# Substitutions in a nanobody against a Clostridium HMA domain-containing protein

The target was an HMA domain-containing protein from Clostridium.

Target sequence: MKAVLKVCDMVTYKDVSNIRNAISNNEGVLACQIRPENKEVEIVYDTYFIDIDDIVASIEDKGYTVI

Starting nanobody: EVQLLESGGGEVQPGGSLRLSCAASGFTLSDHSMSWYRQAPGKQREWVSTIKSSGTTRYAESVKGRFTISRDNAKNTLYLQMSSLRAEDTAVYYCAALFLRRSPSSPSEIRVEKYWGQGTLVTVKP

Here is the predicted structure of the unmutated complex.
Amino acid sequence: MKAVLKVCDMVTYKDVSNIRNAISNNEGVLACQIRPENKEVEIVYDTYFIDIDDIVASIEDKGYTVI
Amino acid sequence: EVQLLESGGGEVQPGGSLRLSCAASGFTLSDHSMSWYRQAPGKQREWVSTIKSSGTTRYAESVKGRFTISRDNAKNTLYLQMSSLRAEDTAVYYCAALFLRRSPSSPSEIRVEKYWGQGTLVTVKP
Repeated sequence: MKAVLKVCDMVTYKDVSNIRNAISNNEGVLACQIRPENKEVEIVYDTYFIDIDDIVASIEDKGYTVI
Repeated sequence: EVQLLESGGGEVQPGGSLRLSCAASGFTLSDHSMSWYRQAPGKQREWVSTIKSSGTTRYAESVKGRFTISRDNAKNTLYLQMSSLRAEDTAVYYCAALFLRRSPSSPSEIRVEKYWGQGTLVTVKP
């Protein structure tokens, strides 16, 4: 499954790194590409292991808001 | 039109209880992941709890054992039962619905969108 989400407070390269790490720590995440210019995060994941709600929660647990 | 309307906020003593409600219209609540967030003065909005469309629940560590998320599908309403309230629980509480939309240009791709209510104030007196 491929999903795109936006993170409104992704500003610095540190924010990008934090968000990528939060996503990648989830079992079932296969790929993650971040486009900070559009505030977009593209995720390829296996729905057998994880759903998008859990990925969103992982980002928001780090203090970022998915919009 | 998607709308979320929170209610049930108020003033309460430490150790007290409140139940928040979020009435949903324009969509079937049980088809979506539904969440509560809160925002204390001068702080960022923080996640509190989620109930998935499957019925599975998750809680932030700061509220585990004290808060219970639930829903009434017949009333299309989300609830947050709060107990053992503390001063640090004082905040505006928001409900939100997670929407997944197919991209028209890439049918195997979904886009994540979130819809928010206006919030209800909970004040735990010192």

All structures and outcomes described here were computed rather than measured, and real binding may differ.

## 1. Variant S33H/S108T/R111Y/K114V

With S33H, S108T, R111Y and K114V, predicted affinity fell sharply. In the starting nanobody, Ser33 hydrogen-bonded to target Asp53, while Arg111 and Lys114 formed salt bridges with target Glu40 and Glu60, respectively. The variant could not be placed reliably, perhaps because it no longer complemented these acidic residues.

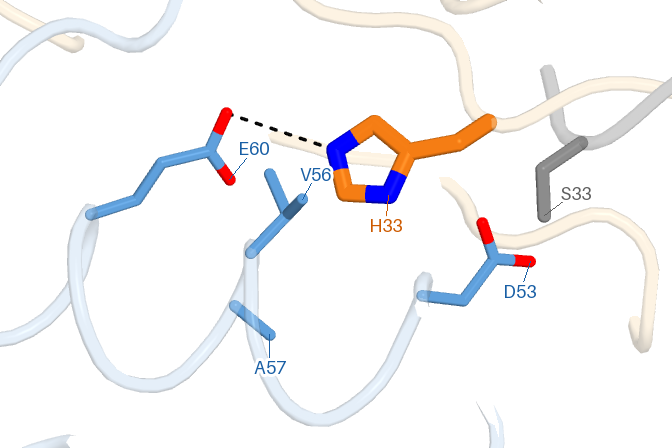
S33H near target Asp53, Val56, Ala57 and Glu60, with the old side chain gray, the new one orange and target residues blue. The close-ups each come from a single predicted structure, whose polar contacts are dashed; the text goes by what most predictions agree on, which may be fewer bonds.

## 2. Variant R58N/S106V/S108D/E113P

The calculation strongly disfavored R58N, S106V, S108D and E113P. None of the replaced residues had more than grazed the target, yet no dependable complex emerged. Proline may have distorted the CDR3 segment in which binder Ile110 and Val112 paired with the target's backbone, although its effect was not isolated.

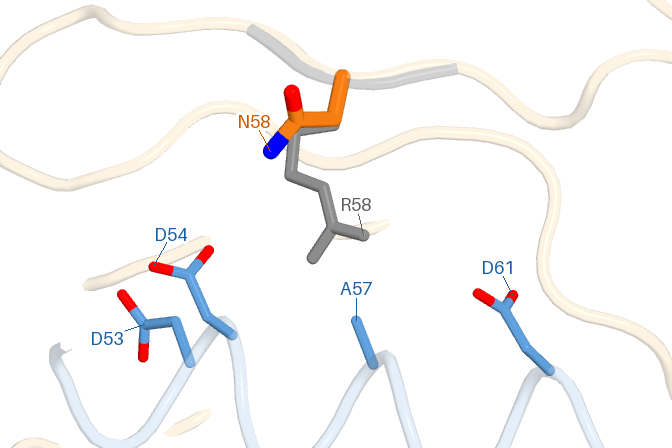
R58N, superimposed on the earlier design's pose, near target Asp53, Asp54, Ala57 and Asp61.

## 3. Variant S54D/S108N

S54D and S108N were predicted to improve binding, and this variant became the working design. Binder Ser108 had only brushed target Met1 and Lys2, whereas Asn108 made a main-chain hydrogen bond with Lys2, extending the backbone pairing. Asparagine may have favored a suitable loop conformation. Binder position 54 had no persistent contact before or after, but an indirect contribution remained possible.

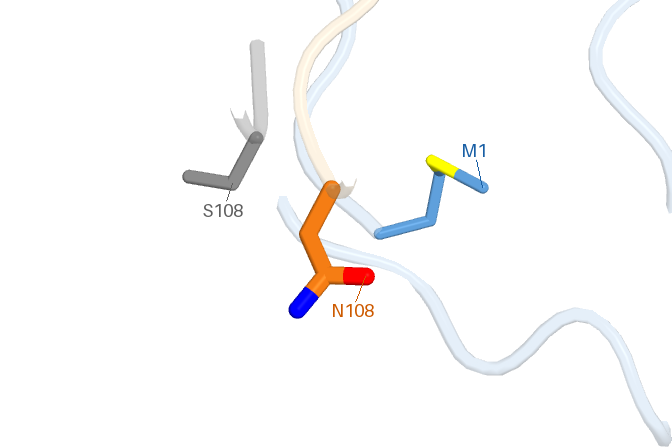
S108N beside target Met1.

## 4. Variant R111V/K114Y

The R111V and K114Y pair underperformed in silico. Binder Val111 scarcely reached target Val4, against which arginine had rested. Binder Tyr114 hydrogen-bonded to target Glu60 but lacked lysine's salt bridge there and its bond to the backbone of target Val66. Binder Arg58 gained a bridge to Glu60, apparently too little compensation, and binder Val112 lost contact with target Leu5.

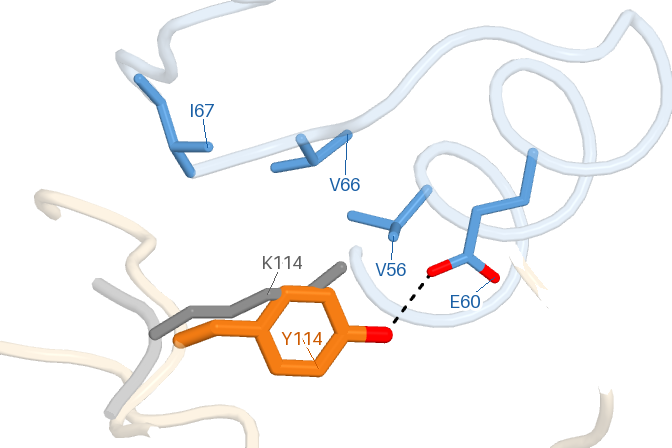
K114Y among target Val56, Glu60, Val66 and Ile67.

## 5. Variant S53A/E113T

S53A with E113T left predicted affinity about the same, and the pair was not adopted. Neither original residue engaged the target consistently, and the new threonine only skimmed target Ile67, in keeping with a peripheral role for both side chains.

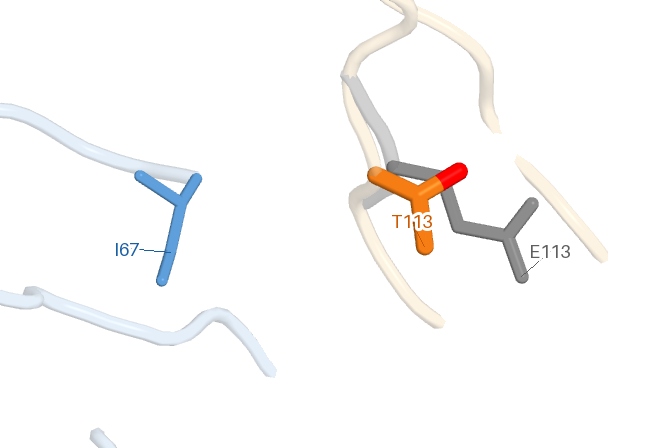
E113T next to target Ile67.

## 6. Variant R58Q/N108K

R58Q and N108K were predicted to impair binding. In the working design, Arg58 of CDR2 lay against target Ala57 and formed a salt bridge with target Asp61, which neutral glutamine could not reproduce. Binder Lys108 also lacked the main-chain bond to target Lys2. Either loss could have accounted for the decline.

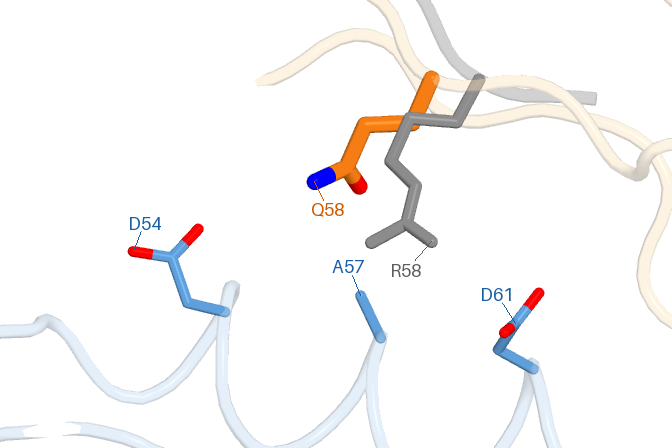
R58Q facing target Asp54, Ala57 and Asp61.

## 7. Variant L100K/E109W/I110L/K114W

Combining L100K, E109W, I110L and K114W produced a large fall in predicted affinity. Binder Leu100 and Ile110 had made nonpolar contact with target Ile52, and binder Lys114 had paired with target Glu60. The variant's binding mode was uncertain, but adding charge at a hydrophobic contact while removing it from a salt bridge was plausibly costly.

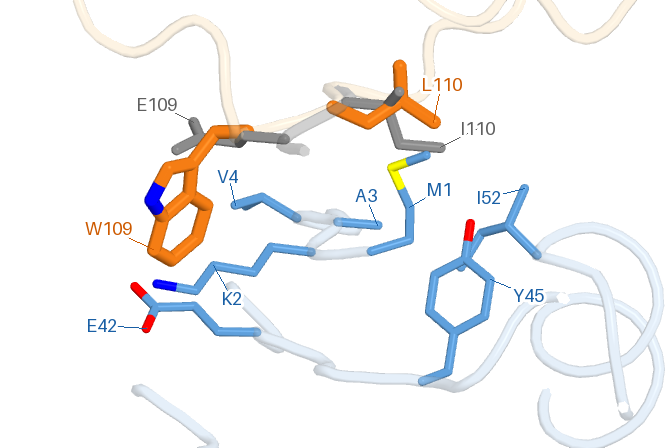
I110L and E109W with target Met1 through Val4, Glu42, Tyr45 and Ile52.

## 8. Variant S53A

On its own, S53A made no appreciable difference to the calculation and was not kept. Neither serine nor alanine at this CDR2 position held a contact with the target, suggesting that the hydroxyl was dispensable.

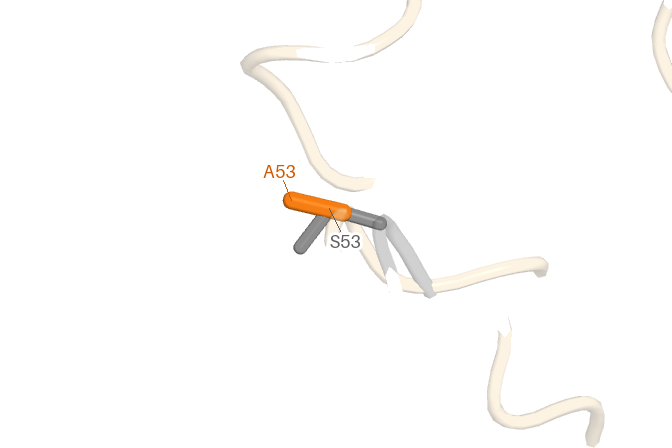
S53A, with no target residue close enough to draw.

## 9. Variant R102P/S103I/S105G/E113T

Predicted affinity rose with R102P, S103I, S105G and E113T, and all were carried forward. The contacts changed too little to explain the gain: binder position 102 gave up a glancing contact with target Met1, and binder Ile103 acquired one with target Val4. Proline and glycine may have helped CDR3 adopt its bound shape.

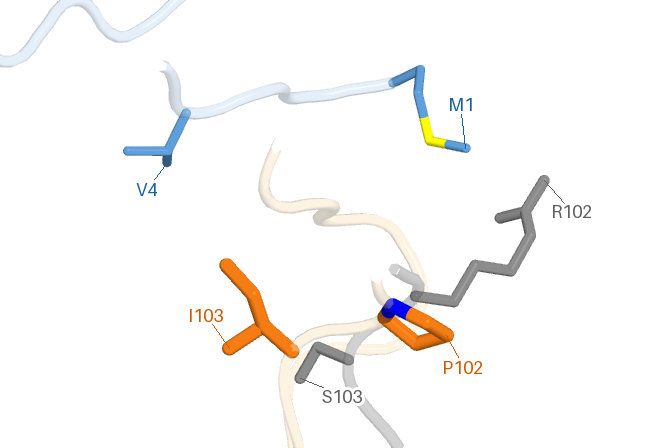
R102P and S103I near target Met1 and Val4.

## 10. Variant P102R/I103S/I110L/T113P

The variant bearing P102R, I103S, I110L and T113P underperformed badly in silico. Binder Ile110 had rested on target Ala3 and bonded through its backbone to target Lys2 and Val4; afterward, no reliable arrangement was found. Leu110 and Pro113 had each appeared in an earlier variant with the same fate, casting suspicion on both without separating them from the reversions.

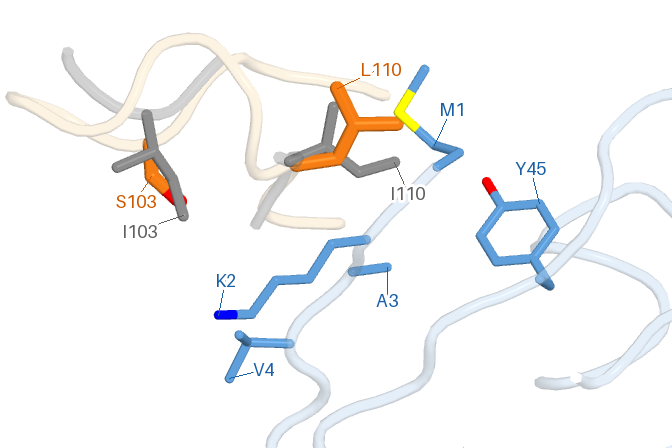
I110L and I103S alongside target Met1 through Val4 and Tyr45.

## 11. Variant R58N/I103S/G105N/N108D

R58N, I103S, G105N and N108D were disfavored by the calculation. The short, neutral Asn58 of the binder lost arginine's contacts with target Ala57 and Asp61. Binder Asp108 lost the main-chain bond to target Lys2 and, despite its opposite charge, formed no salt bridge with it. Packing between binder Val112 and target Ile52 also disappeared.

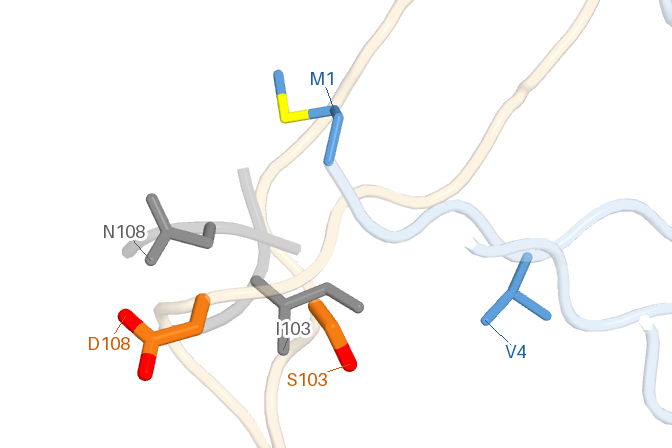
N108D and I103S near target Met1 and Val4.

## 12. Variant K52N/R111M

After K52N and R111M, predicted affinity fell. Binder Lys52 had bridged target Asp51 and Asp54, and binder Arg111 had paired with target Glu40. Their neutral replacements made only marginal contacts, so lost charge complementarity was the likely cause, though the share of each site was unresolved.

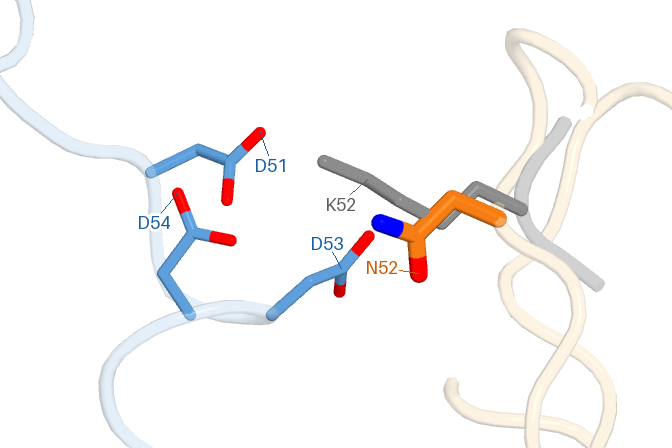
K52N opposite target Asp51, Asp53 and Asp54.

## 13. Variant S33P/I110F

S33P together with I110F was predicted to impair binding severely. Proline removed the CDR1 hydroxyl that had bonded to target Asp53, while phenylalanine put a ring where isoleucine had met target Ala3. The modelled complex was too uncertain to show which mattered more.

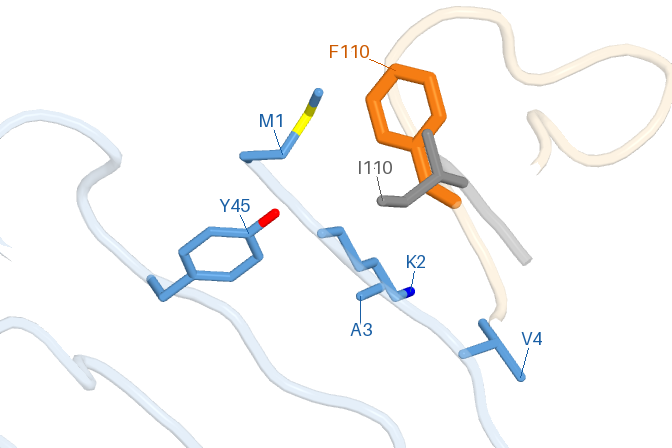
I110F, overlaid on the earlier design's pose, with target Met1 through Val4 and Tyr45.

## 14. Variant K114F

The single substitution K114F lowered predicted affinity. The ring settled against target Val56, Val66 and Ile67, but the salt bridge to target Glu60 and the hydrogen bond to the Val66 backbone were gone. Binder Leu98 also lost its packing against target Asp53. Lysine's polar interactions thus appeared more valuable than added hydrophobic contact, consistent with the earlier variants carrying valine, tyrosine or tryptophan here.

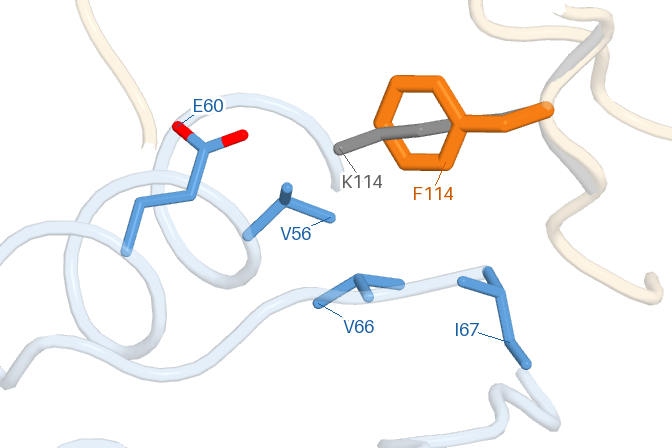
K114F among target Val56, Glu60, Val66 and Ile67.

## 15. Variant S33T/R58N/L98I/L100I

S33T, R58N, L98I and L100I were heavily disfavored by the calculation. Binder Thr33 preserved the hydrogen bond to target Asp53, but binder Asn58 lost hold of target Ala57 and Asp61. The isoleucines at binder positions 98 and 100 hardly reached target Asp53 and Ile52, where the leucines had fitted closely. Altered branching may therefore have compounded the loss of the salt bridge.

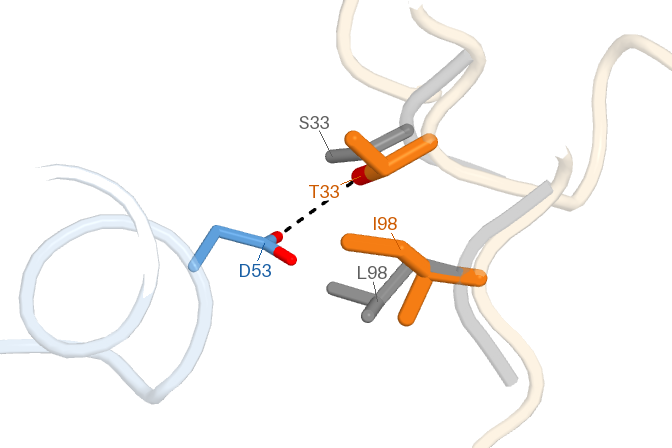
S33T and L98I around target Asp53.

## 16. Variant R101E/I103S/I110Y/R111S

With R101E, I103S, I110Y and R111S, the nanobody underperformed in silico. Binder Tyr110 kept the backbone pairing but leaned on target Met1 instead of Ala3, so a ring here could be accommodated in the model. Binder Ser111 could not replace arginine's bridge to target Glu40, a plausible source of the decline. Binder Glu101 made no lasting contact.

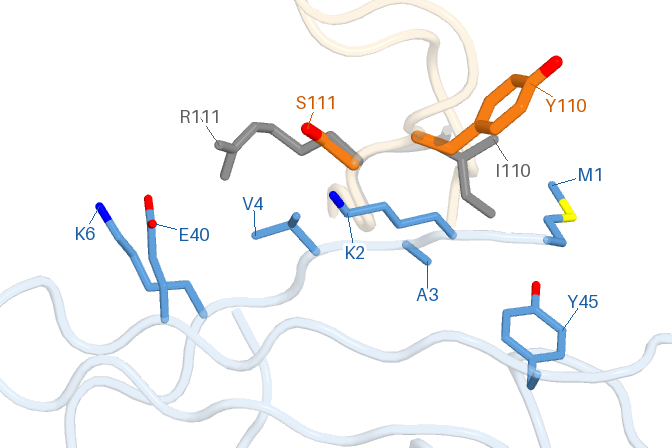
I110Y and R111S with target Met1 through Val4, Lys6, Glu40 and Tyr45.

## 17. Variant R101I

R101I alone was favored by the calculation and entered the working design. Neither arginine nor isoleucine at this CDR3 position engaged the target persistently, so the contacts offered no explanation. An effect on loop conformation was possible.

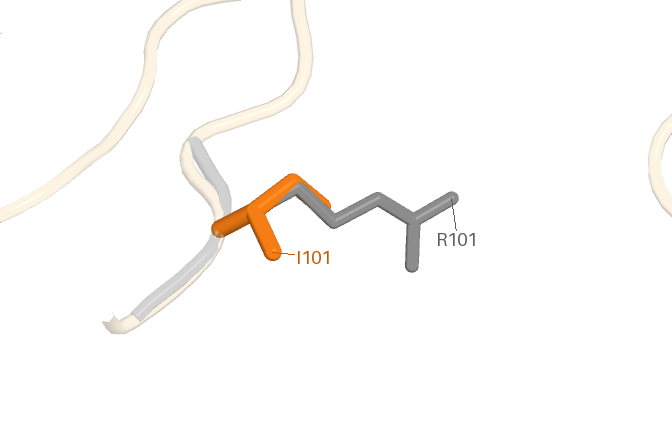
R101I, with no target residue near enough to show.

## The final design and what the target favored

Variant 17 was the best overall and far outperformed the starting nanobody in silico, with a confidently modelled interface. It carried S54D, R101I, R102P, S103I, S105G, S108N and E113T.

Final nanobody: EVQLLESGGGEVQPGGSLRLSCAASGFTLSDHSMSWYRQAPGKQREWVSTIKSDGTTRYAESVKGRFTISRDNAKNTLYLQMSSLRAEDTAVYYCAALFLIPIPGSPNEIRVTKYWGQGTLVTVKP

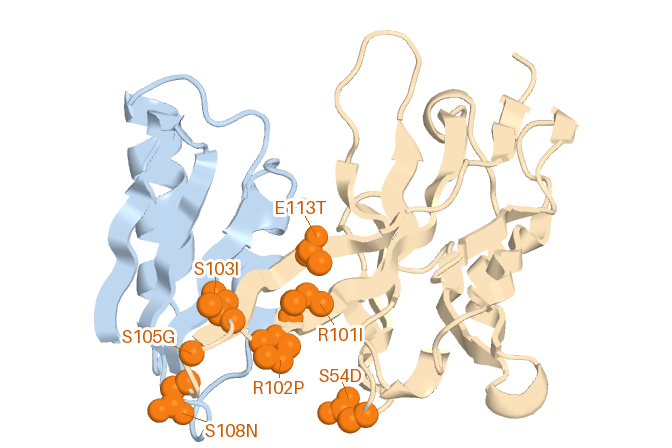
The final complex, with the target pale blue, the binder pale orange and side chains that differ from the start as orange spheres.

The predictions favored a CDR3 that paired with the target's first strand through the backbones of binder Asn108, Ile110 and Val112. Aliphatic side chains supported this arrangement, with binder Ile110 on target Ala3, binder Leu100 and Val112 on target Ile52, and binder Leu98 on target Asp53.

They also favored complementary charges: binder Lys52 for target Asp51 and Asp54, and binder Arg58, Glu109, Arg111 and Lys114 for target Asp61, Lys2, Glu40 and Glu60, respectively. Of these, only Lys114 was tested alone. A small hydroxyl side chain at binder position 33 suited target Asp53. Framework residues Tyr37, Arg45 and Trp116 contacted target Glu60 or Thr65 but were never varied.

The predicted gains came from peripheral positions and left these contacts intact. The calculations argued against trading the binder's salt-bridging residues for neutral or aromatic ones and, on evidence from combined substitutions only, against replacing its Leu98, Leu100 or Ile110 or placing proline at position 33 or 113.